Scientist: The target is cob(I)alamin adenosyltransferase from Bacillota, possibly just one domain of it. The site is a helical surface and its neighboring loops, and the binder is a 74-residue miniprotein.

The target sequence is MDEEGLFCDFEILSDGISSYFGLSLAIARDRAYPDDICNILEWLAEMSLHVNGSLRGKLAVEQKDLDRLYEIYYFYKDKIHVEGFTLPVGSYLSCHLNVLRYKTKELVRLLHKIDQQQEKVPKILFSFTNLLANFLYVLSCYINFLDRMENKPFISKSYR

The starting binder is GLTAEEFAEELIKELLKLGVLTEEEAKEIEEAYNKYSKDGKVSEEGFMKLAEALHNIMMLDMSDLSILQEIVNR

Predicted structure:
């Protein structure tokens, strides 16, 4: 197996995620979202590059970064009042954040493959990227609230 | 079937991989399993209610439902 192929895939995807945070930040600034939202998006663009470098370079995601992400996660989760699954629709920024959530789930899957097939991935990278995906869902719902759009429920027909 | 504690352990193992739950999240997961299971089994009607509760607790999403179904059928 080409060991460097999976590392390159991980690095390309995490670099792309940082770029999508940059795009989301541009949208947020253009539409005058609150400074705290803009600051979080910029911070996560930076953190995505730290994640990018942490497998083949020095581990650059620390417990304080995870703690901060938990703090903002619970802060916004307490505000959205959404129960159950929702359709990934709504305002322009909200939809971009859901695409980022999907990409972050892909990143977690790459970390899992590397961990199983090549070398152990530091636990904090799993914790941070899993939480990042969860946060992106929460933030997408919060952005819909700010934009006065409903978080429409989704009822699965495939599962009992 | 599984006890609520065994269910929470299987979720960590299968869905979080190398991550962890907070103590509060683990307790909420056990309570949700107890609420929507009977005699260690989750009915068809209970499954989606359990899934929605887990989405609210730990952000279990649509991509995780097949694994959840496998766990509850143990």
């Amino acid at each position: 197996m080409d060991e460097e192929g999976l590392f390159c895939d991980f690095e390309i995807l995490s670099d792309g995620i940082s770029s999508y945070f940059g795009l989301s930040l541009a949208i947020a600034r253009d539409r005058a979202y609150p400074d705290d939202i803009c600051n979080i998006l910029e911070w996560l663009a930076e953190m995505s590059l730290h994640v990018n470098g942490s497998l083949r370079g020095k581990l650059a995601v620390e417990q304080k970064d995870l703690d901060r992400l938990y703090e903002i996660y619970y802060f916004y989760k307490d505000k959205i009042h959404v129960e159950g699954f929702t359709l990934p629709v709504g305002s322009y920024l909200s939809c971009h954040l859901n695409v980022l959530r999907y990409k972050t789930k892909e990143l977690v899957r790459l970390l899992h493959k590397i961990d199983q097939q090549q070398e152990k991935v530091p636990k904090i990278l799993f914790s941070f990227t899993n939480l990042l995906a969860n946060f992106l869902y929460v933030l997408s719902c919060y952005i819909n609230f700010l934009d006065r759009m409903e978080n429409k429920p989704f009822i699965s027909k495939s599962y009992r | 079937g599984l006890t609520a504690e065994e269910f929470a352990e299987e979720l960590i193992k299968e869905l979080l991989k190398l991550g962890v739950l907070t103590e509060e999240e683990a307790k909420e997961i056990e309570e949700a399993y107890n609420k929507y299971s009977k005699d260690g089994k989750v009915s068809e009607e209970g499954f989606m209610k359990l899934a929605e509760a887990l989405h609210n607790i730990m952000m279990l999403d649509m991509s995780d439902l097949s694994i959840l179904q496998e766990i509850v059928n143990r």

Colleague: The structures are computed, and every verdict on binding is a prediction from a modelled interface, not a measurement.

Scientist: In the first trial, if the binder acquires p.Ala51Gly, which way does binding move?

Colleague: Sharply downward, most likely. Ala51, in the binder's third helix, rests against target Phe85, and the variant has no reliable docking. Glycine removes the contacting methyl group and may also loosen the helix.

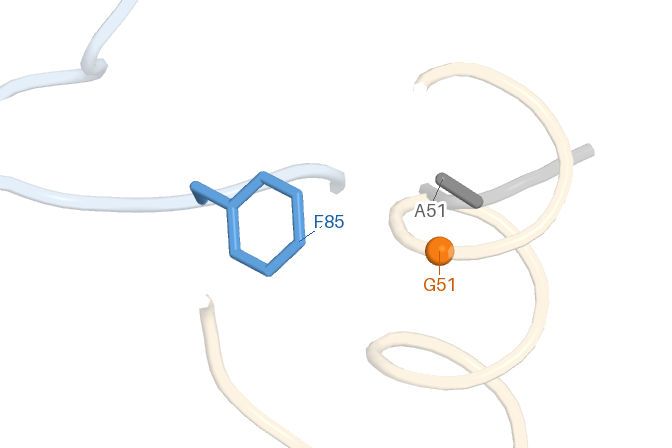
The p.Ala51Gly change beside Phe85, with the old side chain gray, the new one orange and target residues blue, as in all close-ups. Dashes in these pictures mark polar contacts in a single prediction; the text counts only contacts that most of the models share.

Scientist: Does p.Leu18Tyr together with p.Ala51Gly impair binding?

Colleague: Yes, severely, by prediction. The binder's loop residue Leu18 lies against target Phe126, and this variant cannot be placed with confidence. Gly51 is enough to do that alone, so we learn little about tyrosine.

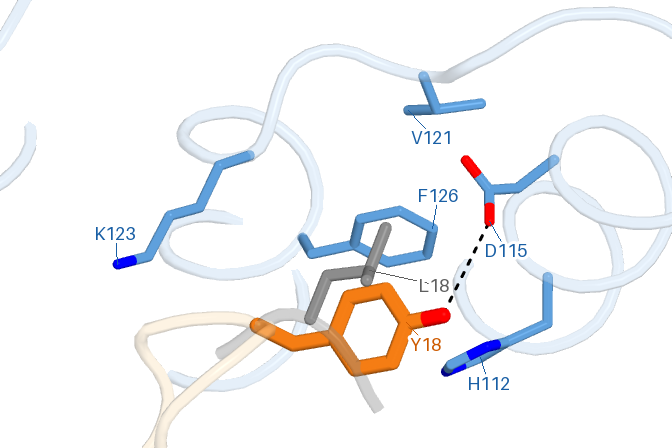
The p.Leu18Tyr change with target His112, Lys123 and Phe126.

Scientist: Is it correct that a variant with p.Met59Leu and p.Met62Glu outperforms the running best?

Colleague: No, it is predicted to underperform badly, with no dependable pose. The binder's Met59 contacts target Tyr73, Asn134 and Tyr137, while Met62 meets Phe85 and Phe154. A charge between those rings could be costly, but leucine's branched shape may matter too.

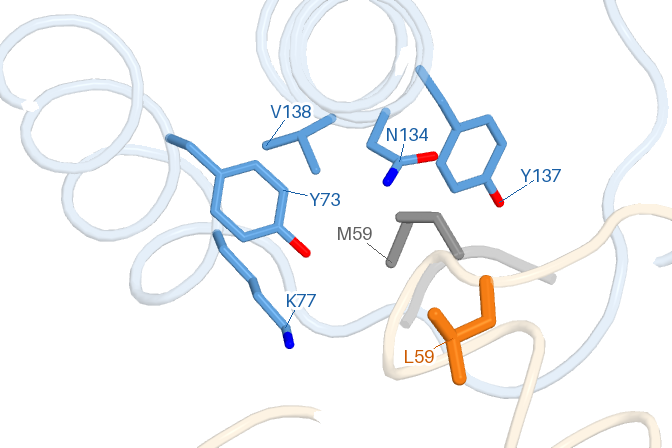
The p.Met59Leu change with target Tyr73, Asn134 and Tyr137.

Scientist: Give me a call on p.Leu65Tyr: keep, cut or indifferent?

Colleague: Cut; predicted binding is far worse, and the docking becomes uncertain. Leu65, in the binder's fourth helix, nestles against target Phe85 and Tyr159. A rigid ring may be too bulky there.

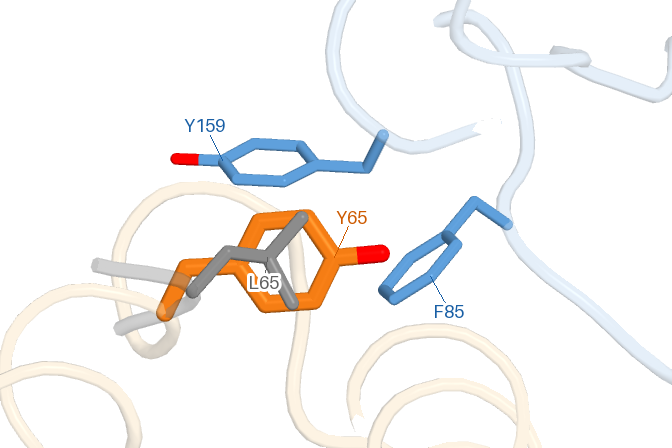
The p.Leu65Tyr change with target Phe85 and Tyr159.

Scientist: Suppose the running best gains p.Leu18His and p.Leu65Phe. Where does binding go?

Colleague: Downward, most likely. Without a trustworthy pose, I cannot follow what becomes of the leucines' contacts with target Phe126, Phe85 and Tyr159. A ring at binder position 65 is again suspect, though histidine could contribute.

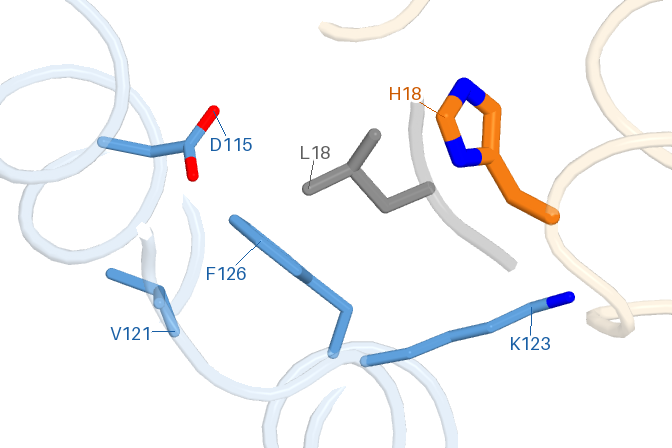
The p.Leu18His change with target Asp115, Lys123 and Phe126.

Scientist: Do p.Thr22Arg, p.Met48Asp and p.Leu65Met together harm binding?

Colleague: Yes, heavily in the prediction, and no convincing complex emerges. The binder's Thr22 only grazes target Tyr74, whereas Met48 lies across Phe85, Ser156 and Tyr159. A short, charged aspartate seems ill suited to that aromatic patch, but this trial does not isolate it.

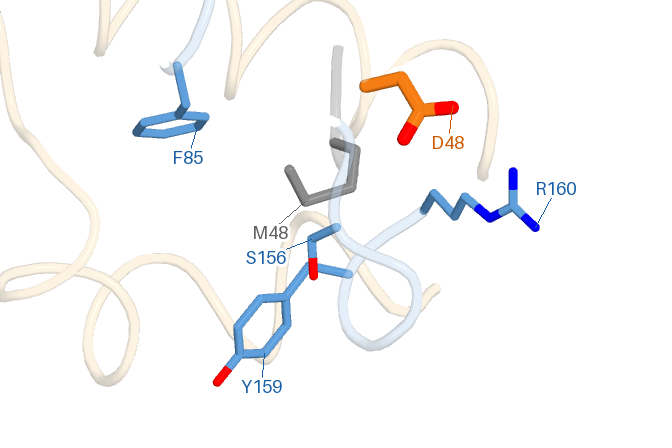
The p.Met48Asp change with target Phe85, Ser156 and Tyr159.

Scientist: Does the variant with p.Leu18Gln, p.Glu52Phe and p.Gln69Arg beat the running best?

Colleague: No, it is expected to underperform. Phe52 extends the old glutamate's contact with target Gly84 and Phe85 to Val82 and Glu83, and Arg69 settles against Tyr159. But Gln18 nearly lets go of Phe126, and the binder's Glu25 and His55 lose their hydrogen bonds to Tyr74 and Tyr137. Those losses may outweigh the added packing.

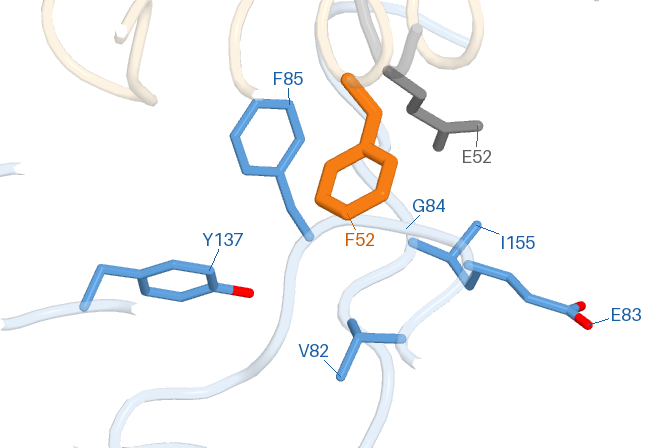
The p.Glu52Phe change with target Val82, Glu83, Gly84 and Phe85.

Scientist: What is your call on p.Glu52Arg alone?

Colleague: Cut; modelled binding worsens greatly. The binder's Glu52 sits against target Gly84 and Phe85, and the arginine variant has no credible placement. Its broad guanidinium tip may fit poorly, but the contacts do not establish why.

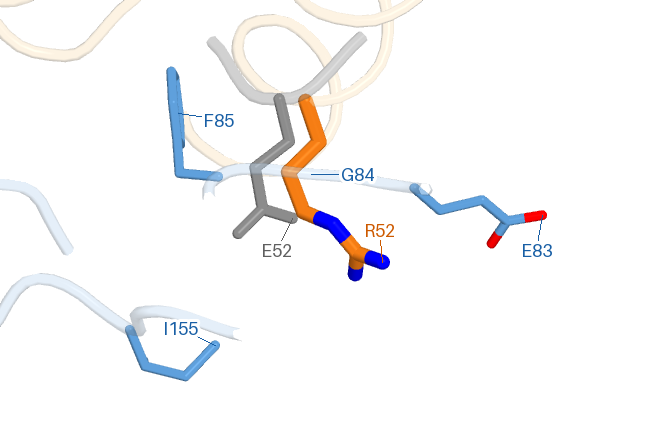
The p.Glu52Arg change with target Glu83, Gly84 and Phe85.

Scientist: Which way would binding move with p.His55Tyr, p.Met62Tyr and p.Gln69Lys?

Colleague: Far downward, most likely, with the pose unresolved. The binder's His55 fits against target Gly84 and Phe85 and hydrogen-bonds to Tyr137; Met62 also touches Phe85, while Gln69 merely brushes Tyr159. The larger tyrosines may crowd Phe85, though I cannot single out a change.

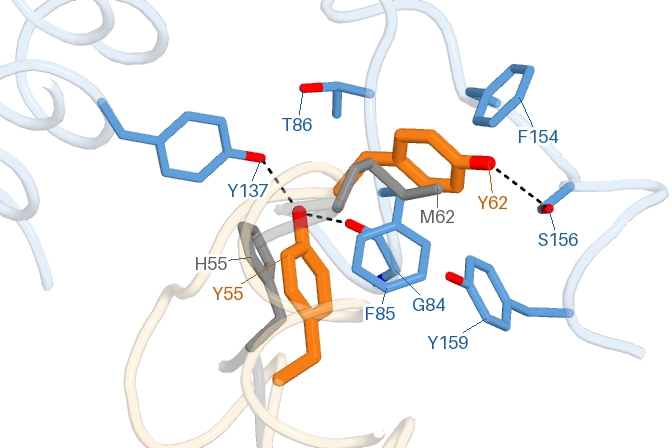
The p.Met62Tyr and p.His55Tyr changes with target Phe85, Tyr137 and Phe154.

Scientist: Does pairing p.Leu16Phe with p.Leu18Tyr impair binding?

Colleague: No, it improves predicted binding, and this becomes the running best. Leu16 hardly reaches target Asn130, but Phe16 leans on Arg109 and His112 and makes a backbone hydrogen bond to Asn130. Tyr18 trades packing against Phe126 for a backbone bond to Ser127. The binder's Lys17, Gly19 and Val20 gain hydrogen bonds too, so the pair may reseat the whole loop.

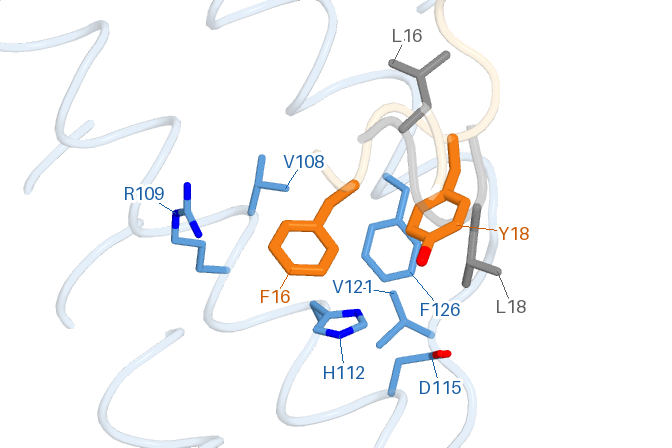
The p.Leu16Phe and p.Leu18Tyr changes with target Arg109, His112 and Phe126.

Scientist: Does adding p.Thr22Arg, p.Glu52Lys and p.Leu65Met outperform that running best?

Colleague: It does in the prediction, and all three carry forward. Unlike threonine, Arg22 lies along target Tyr74, bonds to it through the backbone and forms a salt bridge with Asp78. Lys52 keeps the Gly84 contact but leaves Phe85, and Met65 retains Phe85 and Tyr159. The binder's Phe16 also shifts onto Asn130 and Leu131.

The salt bridge is a plausible contributor, though the credit is shared. In hindsight, Asp48 looks the likelier problem in the earlier trio, and positive charge alone seems not to explain the Arg52 result.

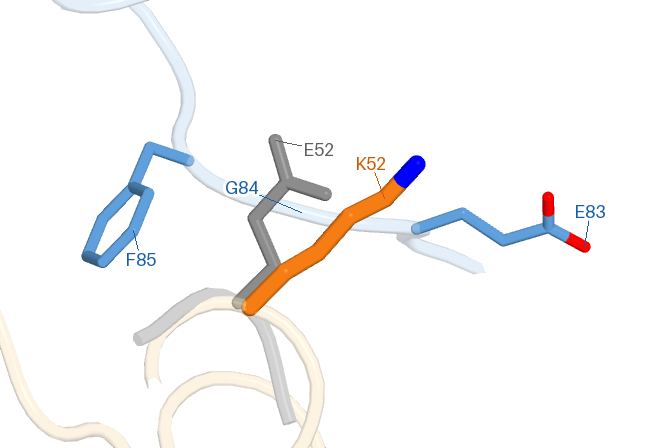
The p.Glu52Lys change with target Glu83, Gly84 and Phe85.

Scientist: Keep, cut or indifferent on p.Asp61Tyr?

Colleague: Cut; predicted binding falls steeply, and the binder's position becomes doubtful. Its loop residue Asp61 forms salt bridges with target Arg101 and Lys105. Neutral tyrosine cannot replace them, which probably removes an anchor.

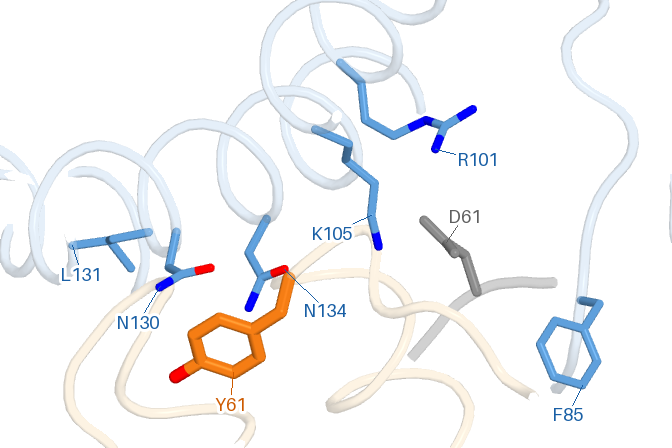
The p.Asp61Tyr variant laid onto the earlier design's pose, with target Arg101 and Lys105.

Scientist: If the running best takes on p.Phe16Trp and p.Ala51Phe, where does binding head?

Colleague: A long way down, most likely. Trp16 keeps target Leu131 and swaps Asn130 for Tyr73 and Asn134, while Phe51 still touches Phe85. However, the binder's Lys17 and Met58 lose backbone bonds to Asn130 and Asn134, and Phe47 leaves Tyr159. Either larger side chain could be pushing its neighbors out of place.

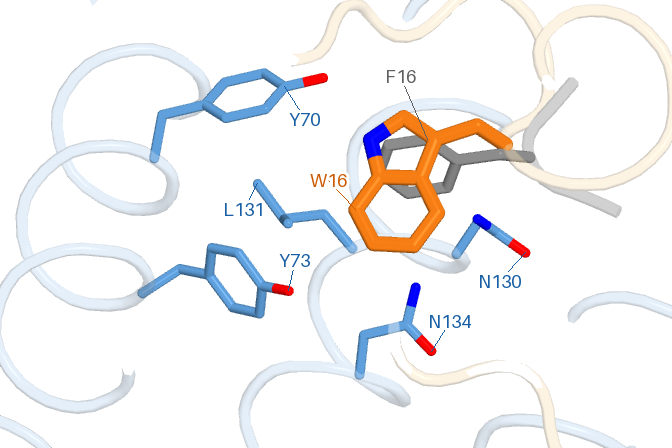
The p.Phe16Trp change with target Tyr73, Leu131 and Asn134.

Scientist: Does p.Glu25Arg weaken binding?

Colleague: Yes, drastically, according to the prediction. In the binder's second helix, Arg25 preserves glutamate's hydrogen bond and packing with target Tyr74 but loses the salt bridge to Lys77. Like charges may now repel there. The binder's Phe16 also slips off Asn130 and Leu131.

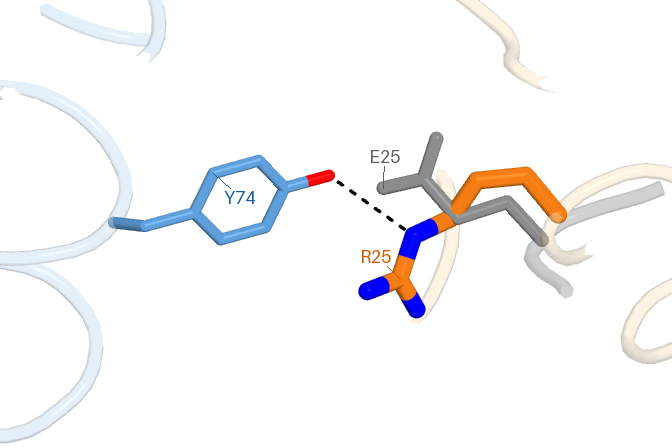
The p.Glu25Arg change with target Tyr74, the old binder laid onto the new pose.

Scientist: Is it fair to say p.Glu45Asn outperforms the running best?

Colleague: No, predicted performance is on par, so Glu45 stays. Either side chain only skims target Arg160 from the binder's third helix, so the charge probably counts for little.

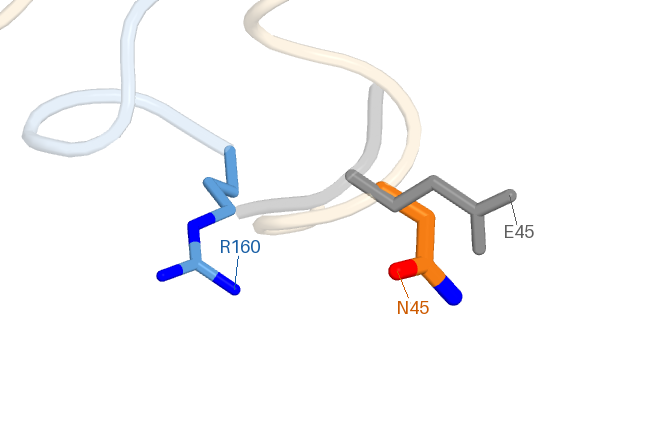
The p.Glu45Asn change beside target Arg160.

Scientist: And your call on p.Met59Asp?

Colleague: Cut; computed binding is much worse. The binder's Met59 spreads over target Tyr73, Lys77, Asn134, Tyr137 and Val138. Aspartate gains a hydrogen bond to Tyr73 and a salt bridge to Lys77, but loses Val138, and the binder's Phe16 shifts away from Leu131. The new polar bonds probably cannot repay the cost of stripping water from a charge in this largely nonpolar spot.

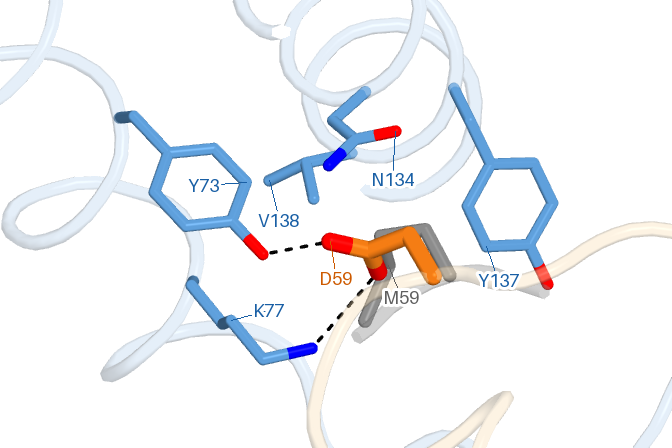
The p.Met59Asp change with target Tyr73, Lys77, Tyr137 and Val138.

Scientist: If the running best acquires p.Gly19Ile, which direction does binding take?

Colleague: Upward, most likely, so it is kept. Gly19 scarcely meets target Tyr70 and Ser127, whereas Ile19 presses against Asn130 and Leu131, taking over from the binder's Phe16. Tyr18 gains packing against Ser127, though Met59 loses Tyr73. Isoleucine may cover this surface better while stiffening the loop.

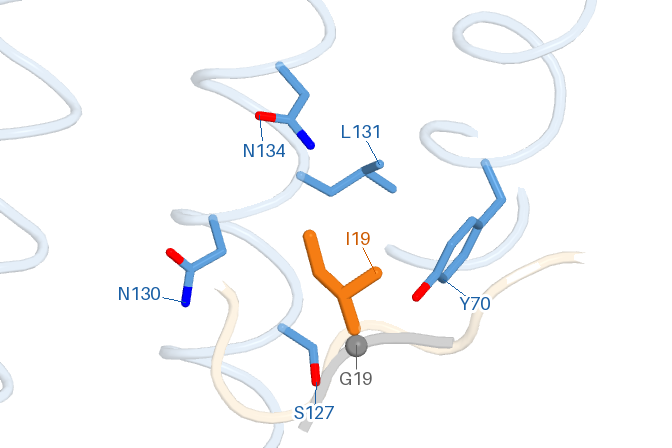
The p.Gly19Ile change with target Ser127, Asn130 and Leu131.

Scientist: Which design is best overall?

Colleague: This last one, carrying p.Leu16Phe, p.Leu18Tyr, p.Gly19Ile, p.Thr22Arg, p.Glu52Lys and p.Leu65Met. Its interface is confidently modelled, and it is predicted to bind far better than the start.

Its sequence is GLTAEEFAEELIKELFKYIVLREEEAKEIEEAYNKYSKDGKVSEEGFMKLAKALHNIMMLDMSDMSILQEIVNR

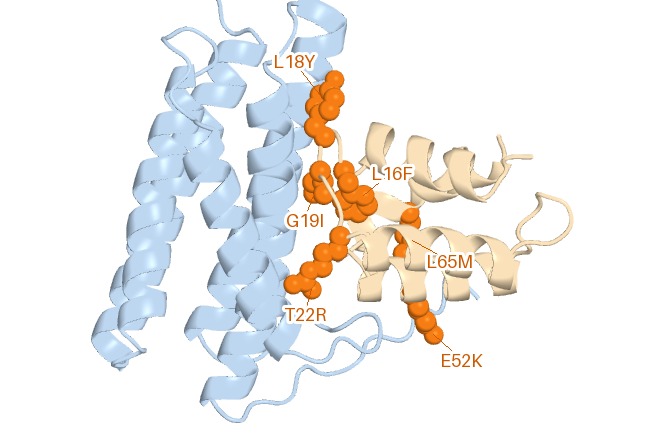
The final complex, with the target pale blue, the binder pale orange and side chains that differ from the start as orange spheres.

Scientist: So what does this target want from a binder?

Colleague: The predictions favor close nonpolar packing around target Phe85 and Tyr159: a small alanine at binder position 51, methionines at 48 and 62, and leucine or methionine at 65. His55 adds a hydrogen bond to Tyr137, and Met59 covers Tyr137 and Val138. The preferences at 48, 55 and 62 are less certain, since those residues change only alongside others.

They also favor complementary charges, with the binder's Asp61 facing Arg101 and Lys105, Glu25 facing Lys77, and Arg22 facing Asp78. In the binder's early loop, they prefer Ile19 against Asn130 and Leu131, with Tyr18, introduced together with Phe16, lying along Phe126 and Ser127.

They disfavor glycine at 51, arginine at 25 or 52, aspartate at 59, tyrosine at 61 and, probably, extra rings crowding Phe85. A new salt bridge or wider contact is not enough when the surrounding fit suffers.